# An antibody Fv against the Thorarchaeota UPF0235 protein

The binder covers a surface of UPF0235 protein C4K48_09130, from a Thorarchaeota archaeon, made up of several strands, a histidine- and arginine-bearing loop and the edge of a helix. All structures and binding effects here are computed estimates that experiments would have to confirm.

Target sequence: MEAVDILIDMSEKSIWENERGTFIKVIVRPNSRSKEFVSEMTPEAVHLNLTGPAREGKANTELVKRMAKTLGVTTGTITMVAGHRSREKTLLVTDITREVVIQKLSEAI

Starting antibody: VH: QVQLVQSGAEVKKPGASVKVSCKASGYTSTDYEFHWVRQAPGQGLEWMGNILMRYSYANYAEKFKNRVTMTRDTSISTAYMELSRLRSDDTAVYYCARDDDDEPLAYWGQGTLVTVSS VL: DIVMTQSPLSLPVTPGEPASISCRSSQNLLSLDGVTRLEWYLQKPGQSPQLLIYKASDRASGVPDRFSGSGSGTDFTLKISRVEAEDVGVYYCFQSRDLPHTFGQGTKVEIK

Predicted structure:
Amino acid sequence: MEAVDILIDMSEKSIWENERGTFIKVIVRPNSRSKEFVSEMTPEAVHLNLTGPAREGKANTELVKRMAKTLGVTTGTITMVAGHRSREKTLLVTDITREVVIQKLSEAI
Amino acid sequence: QVQLVQSGAEVKKPGASVKVSCKASGYTSTDYEFHWVRQAPGQGLEWMGNILMRYSYANYAEKFKNRVTMTRDTSISTAYMELSRLRSDDTAVYYCARDDDDEPLAYWGQGTLVTVSS
Amino acid sequence: DIVMTQSPLSLPVTPGEPASISCRSSQNLLSLDGVTRLEWYLQKPGQSPQLLIYKASDRASGVPDRFSGSGSGTDFTLKISRVEAEDVGVYYCFQSRDLPHTFGQGTKVEIK
Repeated sequence: MEAVDILIDMSEKSIWENERGTFIKVIVRPNSRSKEFVSEMTPEAVHLNLTGPAREGKANTELVKRMAKTLGVTTGTITMVAGHRSREKTLLVTDITREVVIQKLSEAI
Repeated sequence: QVQLVQSGAEVKKPGASVKVSCKASGYTSTDYEFHWVRQAPGQGLEWMGNILMRYSYANYAEKFKNRVTMTRDTSISTAYMELSRLRSDDTAVYYCARDDDDEPLAYWGQGTLVTVSS
Repeated sequence: DIVMTQSPLSLPVTPGEPASISCRSSQNLLSLDGVTRLEWYLQKPGQSPQLLIYKASDRASGVPDRFSGSGSGTDFTLKISRVEAEDVGVYYCFQSRDLPHTFGQGTKVEIK
């Protein structure tokens, strides 16, 4: 709880919520040899490792699938709202609060 | 070869709405973004918003947020922009534009003149 | 919103001579992935805009090499090494770093 409260304060630019749901700014590293999905949470972004290539669609499909598993939601609740051709991306997740998103991501590090 | 063809010019009264269409031809998919940009007579370009075709998600400039709706119909490769509660200062040419794999806003429609006069 | 400021707003040119257009952004345009999200568009008289430069310095497909973009951070420049008559029109810088995306005011290039 105390560590999560600190992460809530530090995540003000990378994770935010409005009436549409919770938004997550991510930086992805494709072709990563790391098995850890969530490598770091910074004030500006959540850093993610993906194993798939940066080729169109494959890394994005992996991202949505692994994020859904990490957050305990279905892939249908996740929308990539920006950056689908960029390593810097923004995801919208419905039916989940900012606090829960931060908790789930911090537990996955 | 991708072409963006927009609907024809419109003349509207203040308070009305207008819906401009933008049809993509050639190779199409849902992995592209459509942007709407307007240009008042003798003025510069103004970004209004975009729509992500795969997710039907739109981002709007704050100025238009309460009056604009951007939608799409993937079955006919067409994006739409609807602007409501028209005012005389909404008179402009409205452009759609689409990104390409490596290049942002690589394709532009021919523009649609919307004239708002009492 | 990120404000994009161009100078000059009007640029009369002599064919065969170089031209330079400045664009300054109110915020750094470097994205977190290391890519600078600055673009240049040309609108020739009576035509739709066309992409010239993206990522501050990359030429779009079919754009002649007399056009070059440079700069980083908040200060950017478009150069035309030898202006041709077909280069007349209005040049806009554009940032796609943040939503909403924004254009500069435009620089009208015309033959004097």

Numbering runs sequentially along each chain, without an antibody numbering scheme. Each variant is compared with the parent sequence, meaning the best design up to that point.

## CDR-H2 and the Val81 strand

With aspartate in place of heavy-chain Tyr32 and leucine in place of heavy-chain Tyr57, predicted affinity falls sharply. Tyr32 has no steady contact in the parent, whereas Tyr57 lies against the target's Arg20, Val81 and Leu92. Leucine may cover that patch poorly, but the variant cannot be placed reliably and either substitution could be responsible.

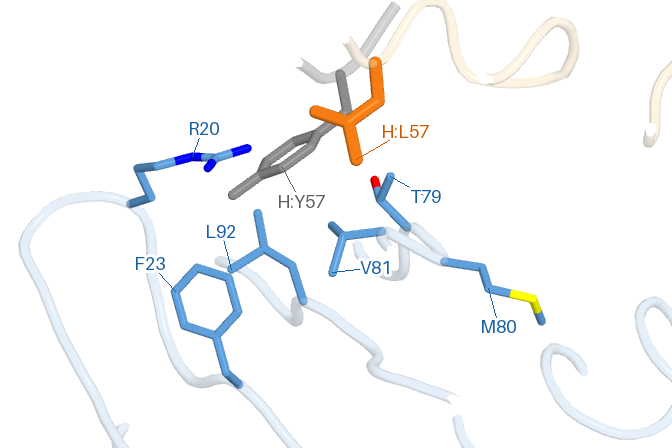
Leucine in place of heavy-chain Tyr57 near target Arg20, Val81 and Leu92, with the old side chain gray, the new one orange and target residues blue. Each close-up shows one of several predicted models, with close polar atoms joined by dashes; the text follows the consensus of the predictions, so the two can differ.

Aspartate in place of heavy-chain Leu52, together with leucine in place of light-chain Arg97, is predicted to weaken binding greatly. Leu52 normally rests on target Val81, and Arg97 forms a salt bridge with target Glu88. No dependable pose emerges, plausibly because a nonpolar contact gains a charge while a charged contact loses one.

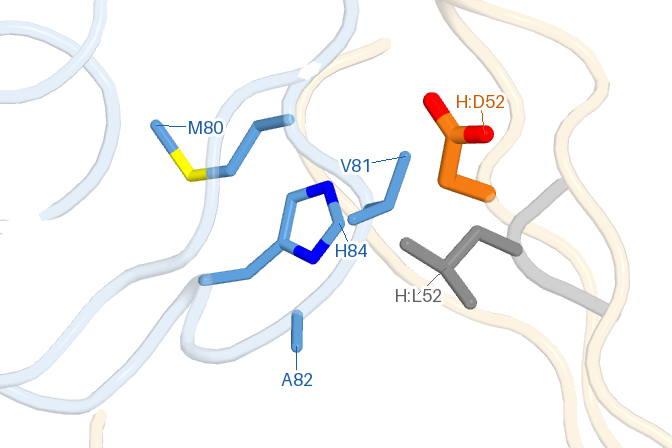
Aspartate in place of heavy-chain Leu52, beside target Met80, Val81 and His84.

Lysine in place of heavy-chain Arg54 leaves predicted affinity about level. The arginine has no steady partner, and lysine keeps the charge while only grazing target Thr61. Heavy-chain Leu52 picks up a contact with target His84, to no evident benefit, and the parent stays.

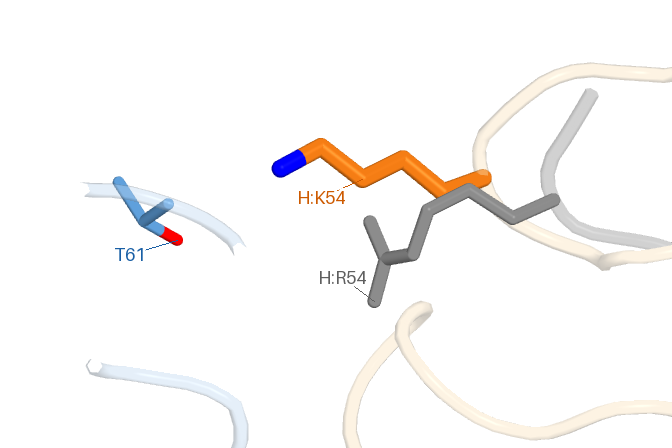
Lysine in place of heavy-chain Arg54, near target Thr61.

## The Glu88 region and the Met80 patch

Tryptophan in place of light-chain Asp33 is predicted to diminish binding severely. This CDR-L1 aspartate hydrogen-bonds to target Ser86 and the Arg87 backbone, and fits against Arg87 and Glu88. Tryptophan removes a like charge next to Glu88, but its bulky ring probably cannot reproduce that close polar fit. The variant's pose is uncertain.

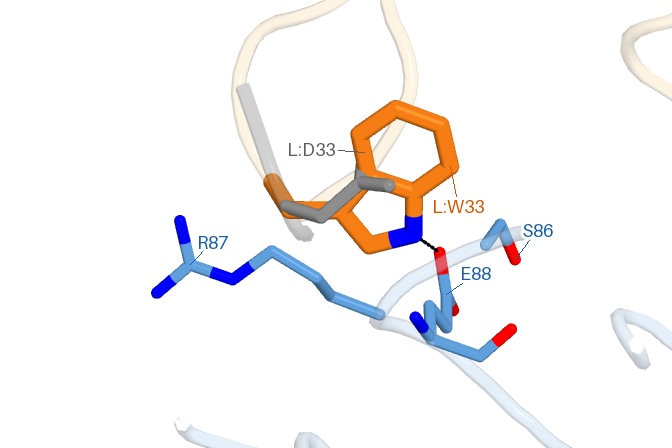
Tryptophan in place of light-chain Asp33, beside target Ser86, Arg87 and Glu88.

With lysine in place of heavy-chain Arg54 and tryptophan in place of heavy-chain Tyr55, predicted affinity rises. Tyr55 sits on target Thr79 and Met80, and the larger ring keeps both contacts while reaching Val64 on the helix. Heavy-chain Asp99 also gains a hydrogen bond to target His84, although heavy-chain Tyr57 loses its packing on Arg20. Since the lysine alone makes little difference, tryptophan's wider nonpolar coverage is the likely cause. Both substitutions enter the parent sequence.

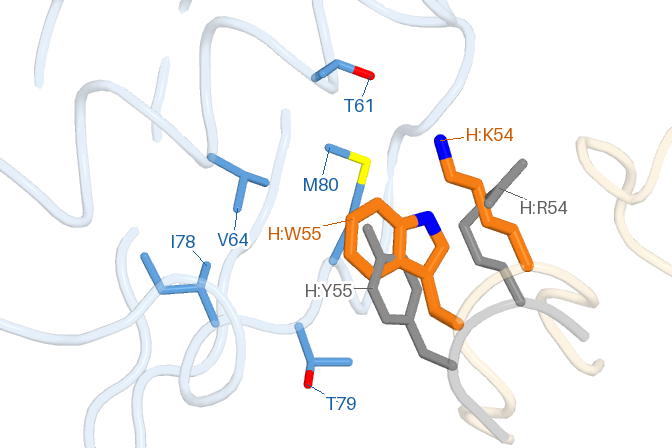
Tryptophan in place of heavy-chain Tyr55 and lysine in place of Arg54, with target Thr61, Val64, Thr79 and Met80.

Tyrosine in place of light-chain Ser31 is predicted to weaken binding drastically, and no trustworthy pose results. The serine only brushes target Glu88, so there is little contact to lose. More likely, a large ring crowds this part of CDR-L1.

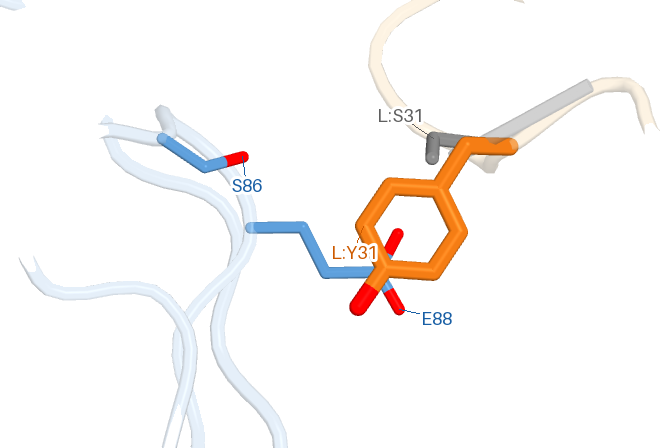
Tyrosine in place of light-chain Ser31, near target Ser86 and Glu88.

When aspartate goes in place of heavy-chain Lys54 and valine in place of light-chain Leu32, predicted affinity falls a long way. Lys54 hardly meets the target, but Leu32 nestles against target Ile27, Glu44 and Glu88 and hydrogen-bonds to Glu88 through its backbone. Valine may fit there less well, though without a reliable pose its effect cannot be separated from the charge reversal.

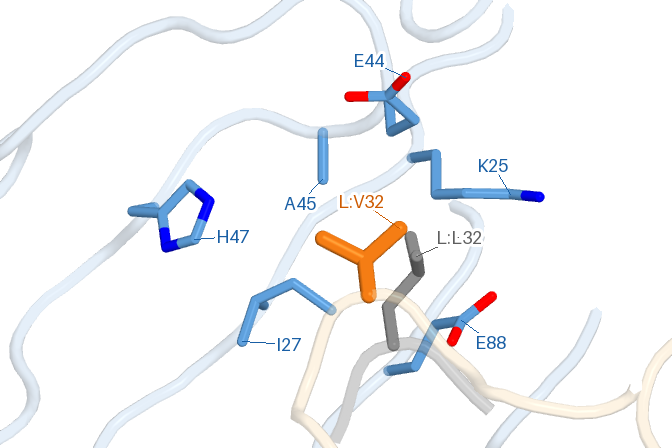
Valine in place of light-chain Leu32, among target Ile27, Glu44 and Glu88.

Tyrosine in place of light-chain Arg97 is predicted to diminish binding. This CDR-L3 arginine pairs with target Glu88 while sitting near the like charge of target Lys25. Tyrosine makes no lasting contact, and light-chain Asp33 loses its hydrogen bond to the Arg87 backbone. The salt bridge seems worth more than relief from the repulsion.

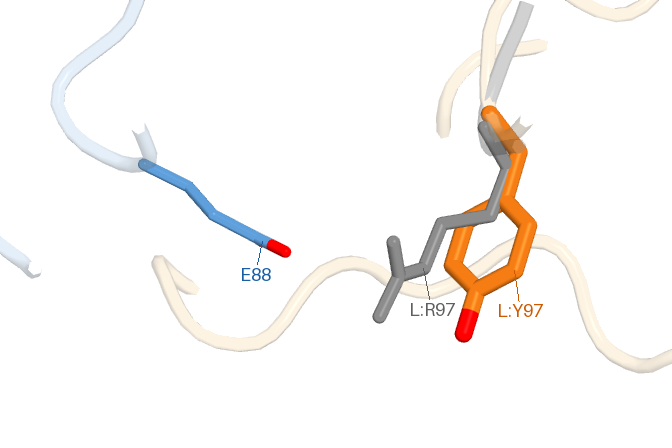
Tyrosine in place of light-chain Arg97, near target Glu88.

Arginine in place of heavy-chain Asp31, combined with isoleucine in place of heavy-chain Trp55, is predicted to weaken binding greatly. The Asp31 backbone hydrogen-bonds to target Arg85, so a positive side chain there could be repelled. Isoleucine also offers less surface to target Val64, Thr79 and Met80. Both explanations are tentative because the pose is unresolved.

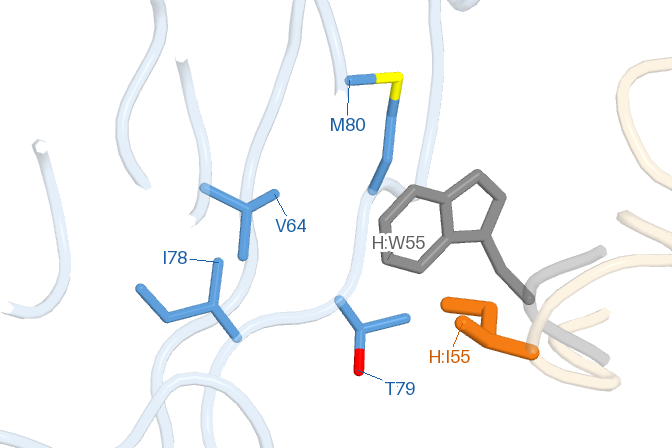
Isoleucine in place of heavy-chain Trp55 near target Val64, Thr79 and Met80, with the variant laid onto the earlier design's pose.

## CDR-L1 and the heavy-chain loops

Glutamate in place of heavy-chain Asp102 and glycine in place of light-chain Ser31 are together predicted to boost binding. Neither acid at position 102 holds a target contact, and glycine, like serine, just skims target Glu88. Nearby, light-chain Asp33 gains packing on Glu88 and gives up its hydrogen bond to the Arg87 backbone. Glycine may let the loop settle differently, but neither substitution is tested alone. Both are carried forward.

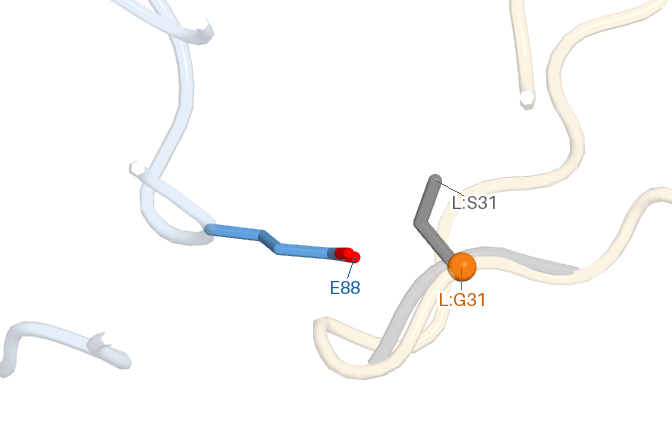
Glycine in place of light-chain Ser31, near target Glu88.

With arginine in place of heavy-chain Tyr57 and serine in place of heavy-chain Asn59, predicted affinity falls steeply. In this parent, Tyr57 covers target Thr79 and Val81, and Asn59 hydrogen-bonds to the Val81 backbone. The variant has no convincing pose. Arginine may suit that surface poorly, particularly near target Arg20, and serine may be too short to reach the strand.

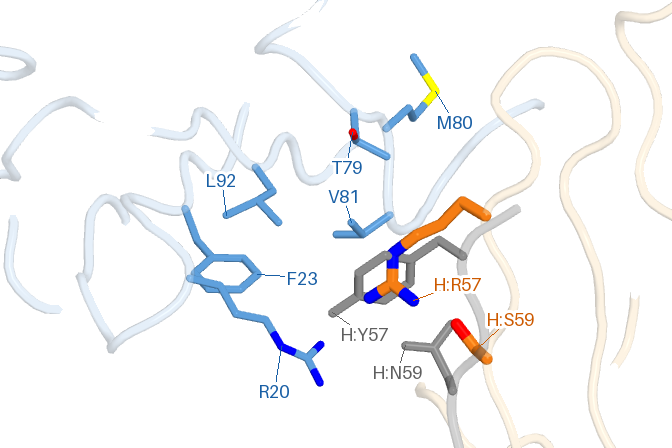
Arginine in place of heavy-chain Tyr57 and serine in place of Asn59, with target Arg20, Thr79 and Val81.

Threonine in place of light-chain Gly31 is predicted to weaken binding. The position still makes only glancing contact with target Glu88, but light-chain Asp33 loses both its hydrogen bond to Ser86 and its packing on Glu88. Taken with the tyrosine result, this suggests that bulk at position 31 disturbs its neighbors.

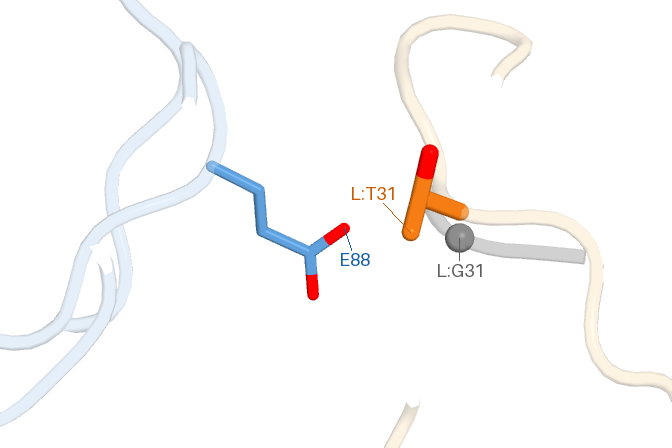
Threonine in place of light-chain Gly31, near target Glu88.

Asparagine in place of heavy-chain Asp99, paired with isoleucine in place of light-chain Leu32, is predicted to diminish binding markedly. In CDR-H3, Asp99 hydrogen-bonds to target His84 and forms a salt bridge with Arg85, while neutral asparagine scarcely reaches either. Isoleucine keeps the leucine's contacts and adds target Ala45. The lost charge is the more visible explanation, although isoleucine may contribute.

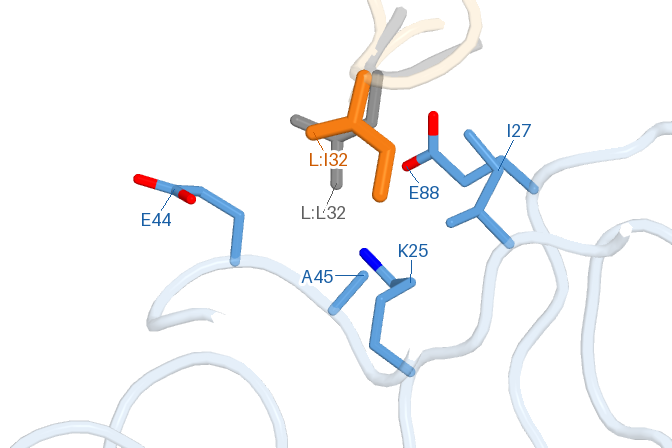
Isoleucine in place of light-chain Leu32, among target Ile27, Glu44, Ala45 and Glu88.

## Around the His84 loop and the Ile27 patch

Predicted affinity falls with phenylalanine in place of both heavy-chain Tyr32 and heavy-chain Trp55. Position 32 lies against target Arg85 before and after, and position 55 stays on Thr79 and Met80. The contacts therefore do not explain the decline, though the missing hydroxyl or the smaller ring could matter.

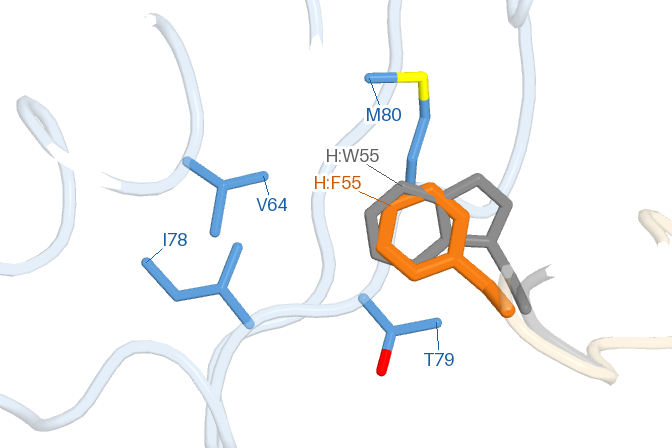
Phenylalanine in place of heavy-chain Trp55, beside target Val64, Thr79 and Met80.

Asparagine in place of heavy-chain Ser56 is predicted to strengthen binding. Neither residue has a steady target contact, but heavy-chain Asp31 gains a hydrogen bond to target His84. The effect is presumably indirect, perhaps through the shape of CDR-H2. Asn56 joins the parent sequence.

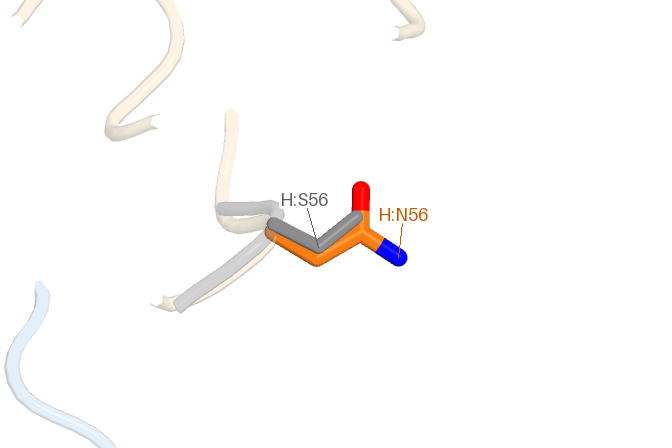
Asparagine in place of heavy-chain Ser56, with no target residue close enough to be drawn.

With serine in place of heavy-chain Glu33 and phenylalanine in place of light-chain Leu32, predicted affinity falls sharply. Glu33 both hydrogen-bonds to and leans on target His84, whereas serine manages only a backbone hydrogen bond. Heavy-chain Asp31 loses its bond to His84 too. Phenylalanine retains the leucine's partners, which points to the thinner His84 network without clearing the ring of blame.

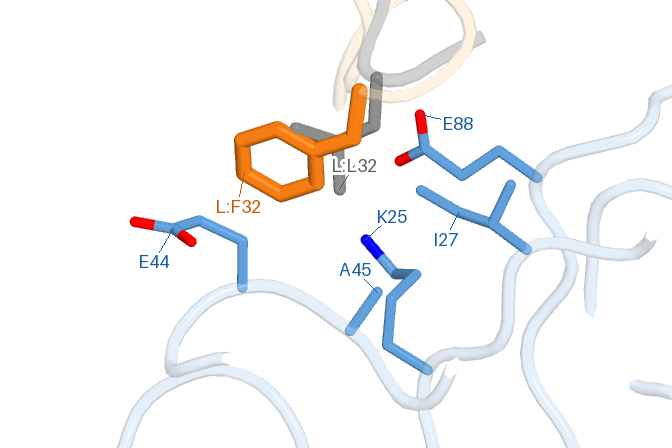
Phenylalanine in place of light-chain Leu32, among target Ile27, Glu44 and Glu88.

Valine in place of heavy-chain Asn59 and asparagine in place of light-chain Leu32 are predicted to weaken binding by a wide margin. Valine's side chain cannot hydrogen-bond to the backbone of target Val81, and heavy-chain Asp31 again loses its bond to His84. The new asparagine keeps the leucine's contacts and adds a hydrogen bond to target Glu88. That evidently does not compensate, and a polar group beside target Ile27 may carry its own cost.

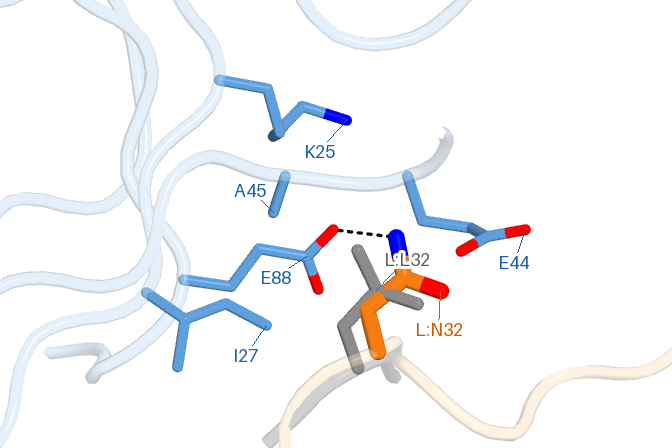
Asparagine in place of light-chain Leu32, among target Ile27, Glu44 and Glu88.

## The interface as a whole

The best design carries heavy-chain Lys54, Trp55, Asn56 and Glu102, plus light-chain Gly31. It is predicted to bind much more strongly than the starting antibody, with moderate confidence in the modelled interface.

Final antibody: VH: QVQLVQSGAEVKKPGASVKVSCKASGYTSTDYEFHWVRQAPGQGLEWMGNILMKWNYANYAEKFKNRVTMTRDTSISTAYMELSRLRSDDTAVYYCARDDDEEPLAYWGQGTLVTVSS VL: DIVMTQSPLSLPVTPGEPASISCRSSQNLLGLDGVTRLEWYLQKPGQSPQLLIYKASDRASGVPDRFSGSGSGTDFTLKISRVEAEDVGVYYCFQSRDLPHTFGQGTKVEIK

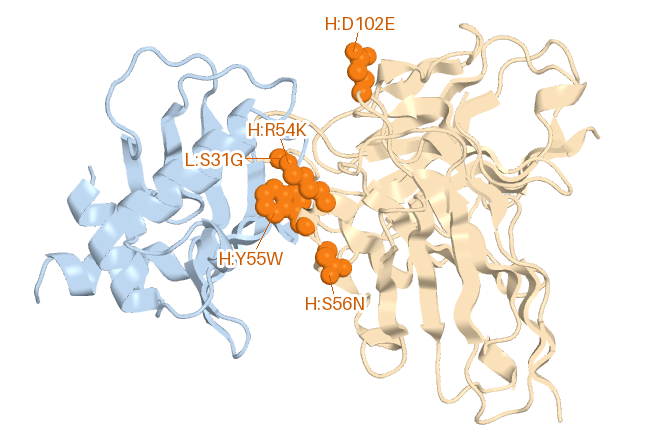
The whole final complex, with the target pale blue, the binder pale orange and side chains that differ from the start as orange spheres.

Along the target's Thr79 to Val81 strand, the predictions favor broad nonpolar coverage from the heavy chain: tryptophan at 55 reaching toward Val64, tyrosine at 57 and leucine at 52, with Asn59 bonding to the strand's backbone. At target His84 and Arg85, they favor acidic partners, supplied by heavy-chain Asp31, Glu33, Asp99 and Asp101, with Tyr32 lying against the arginine.

Around target Ser86 to Glu88, the predictions favor light-chain Arg97 for the salt bridge, a compact aspartate at 33 and glycine at 31, while Arg37 hydrogen-bonds to Ser86. Leucine remains the safest choice at light-chain 32, against target Ile27 and Glu44, although every alternative comes with a second substitution.

The clearest things to avoid are bulk at light-chain 31 or 33 and loss of the positive charge facing Glu88. Paired substitutions also argue, less directly, against shrinking the CDR-H2 aromatics, replacing heavy-chain Asn59 or removing the acids around His84 and Arg85.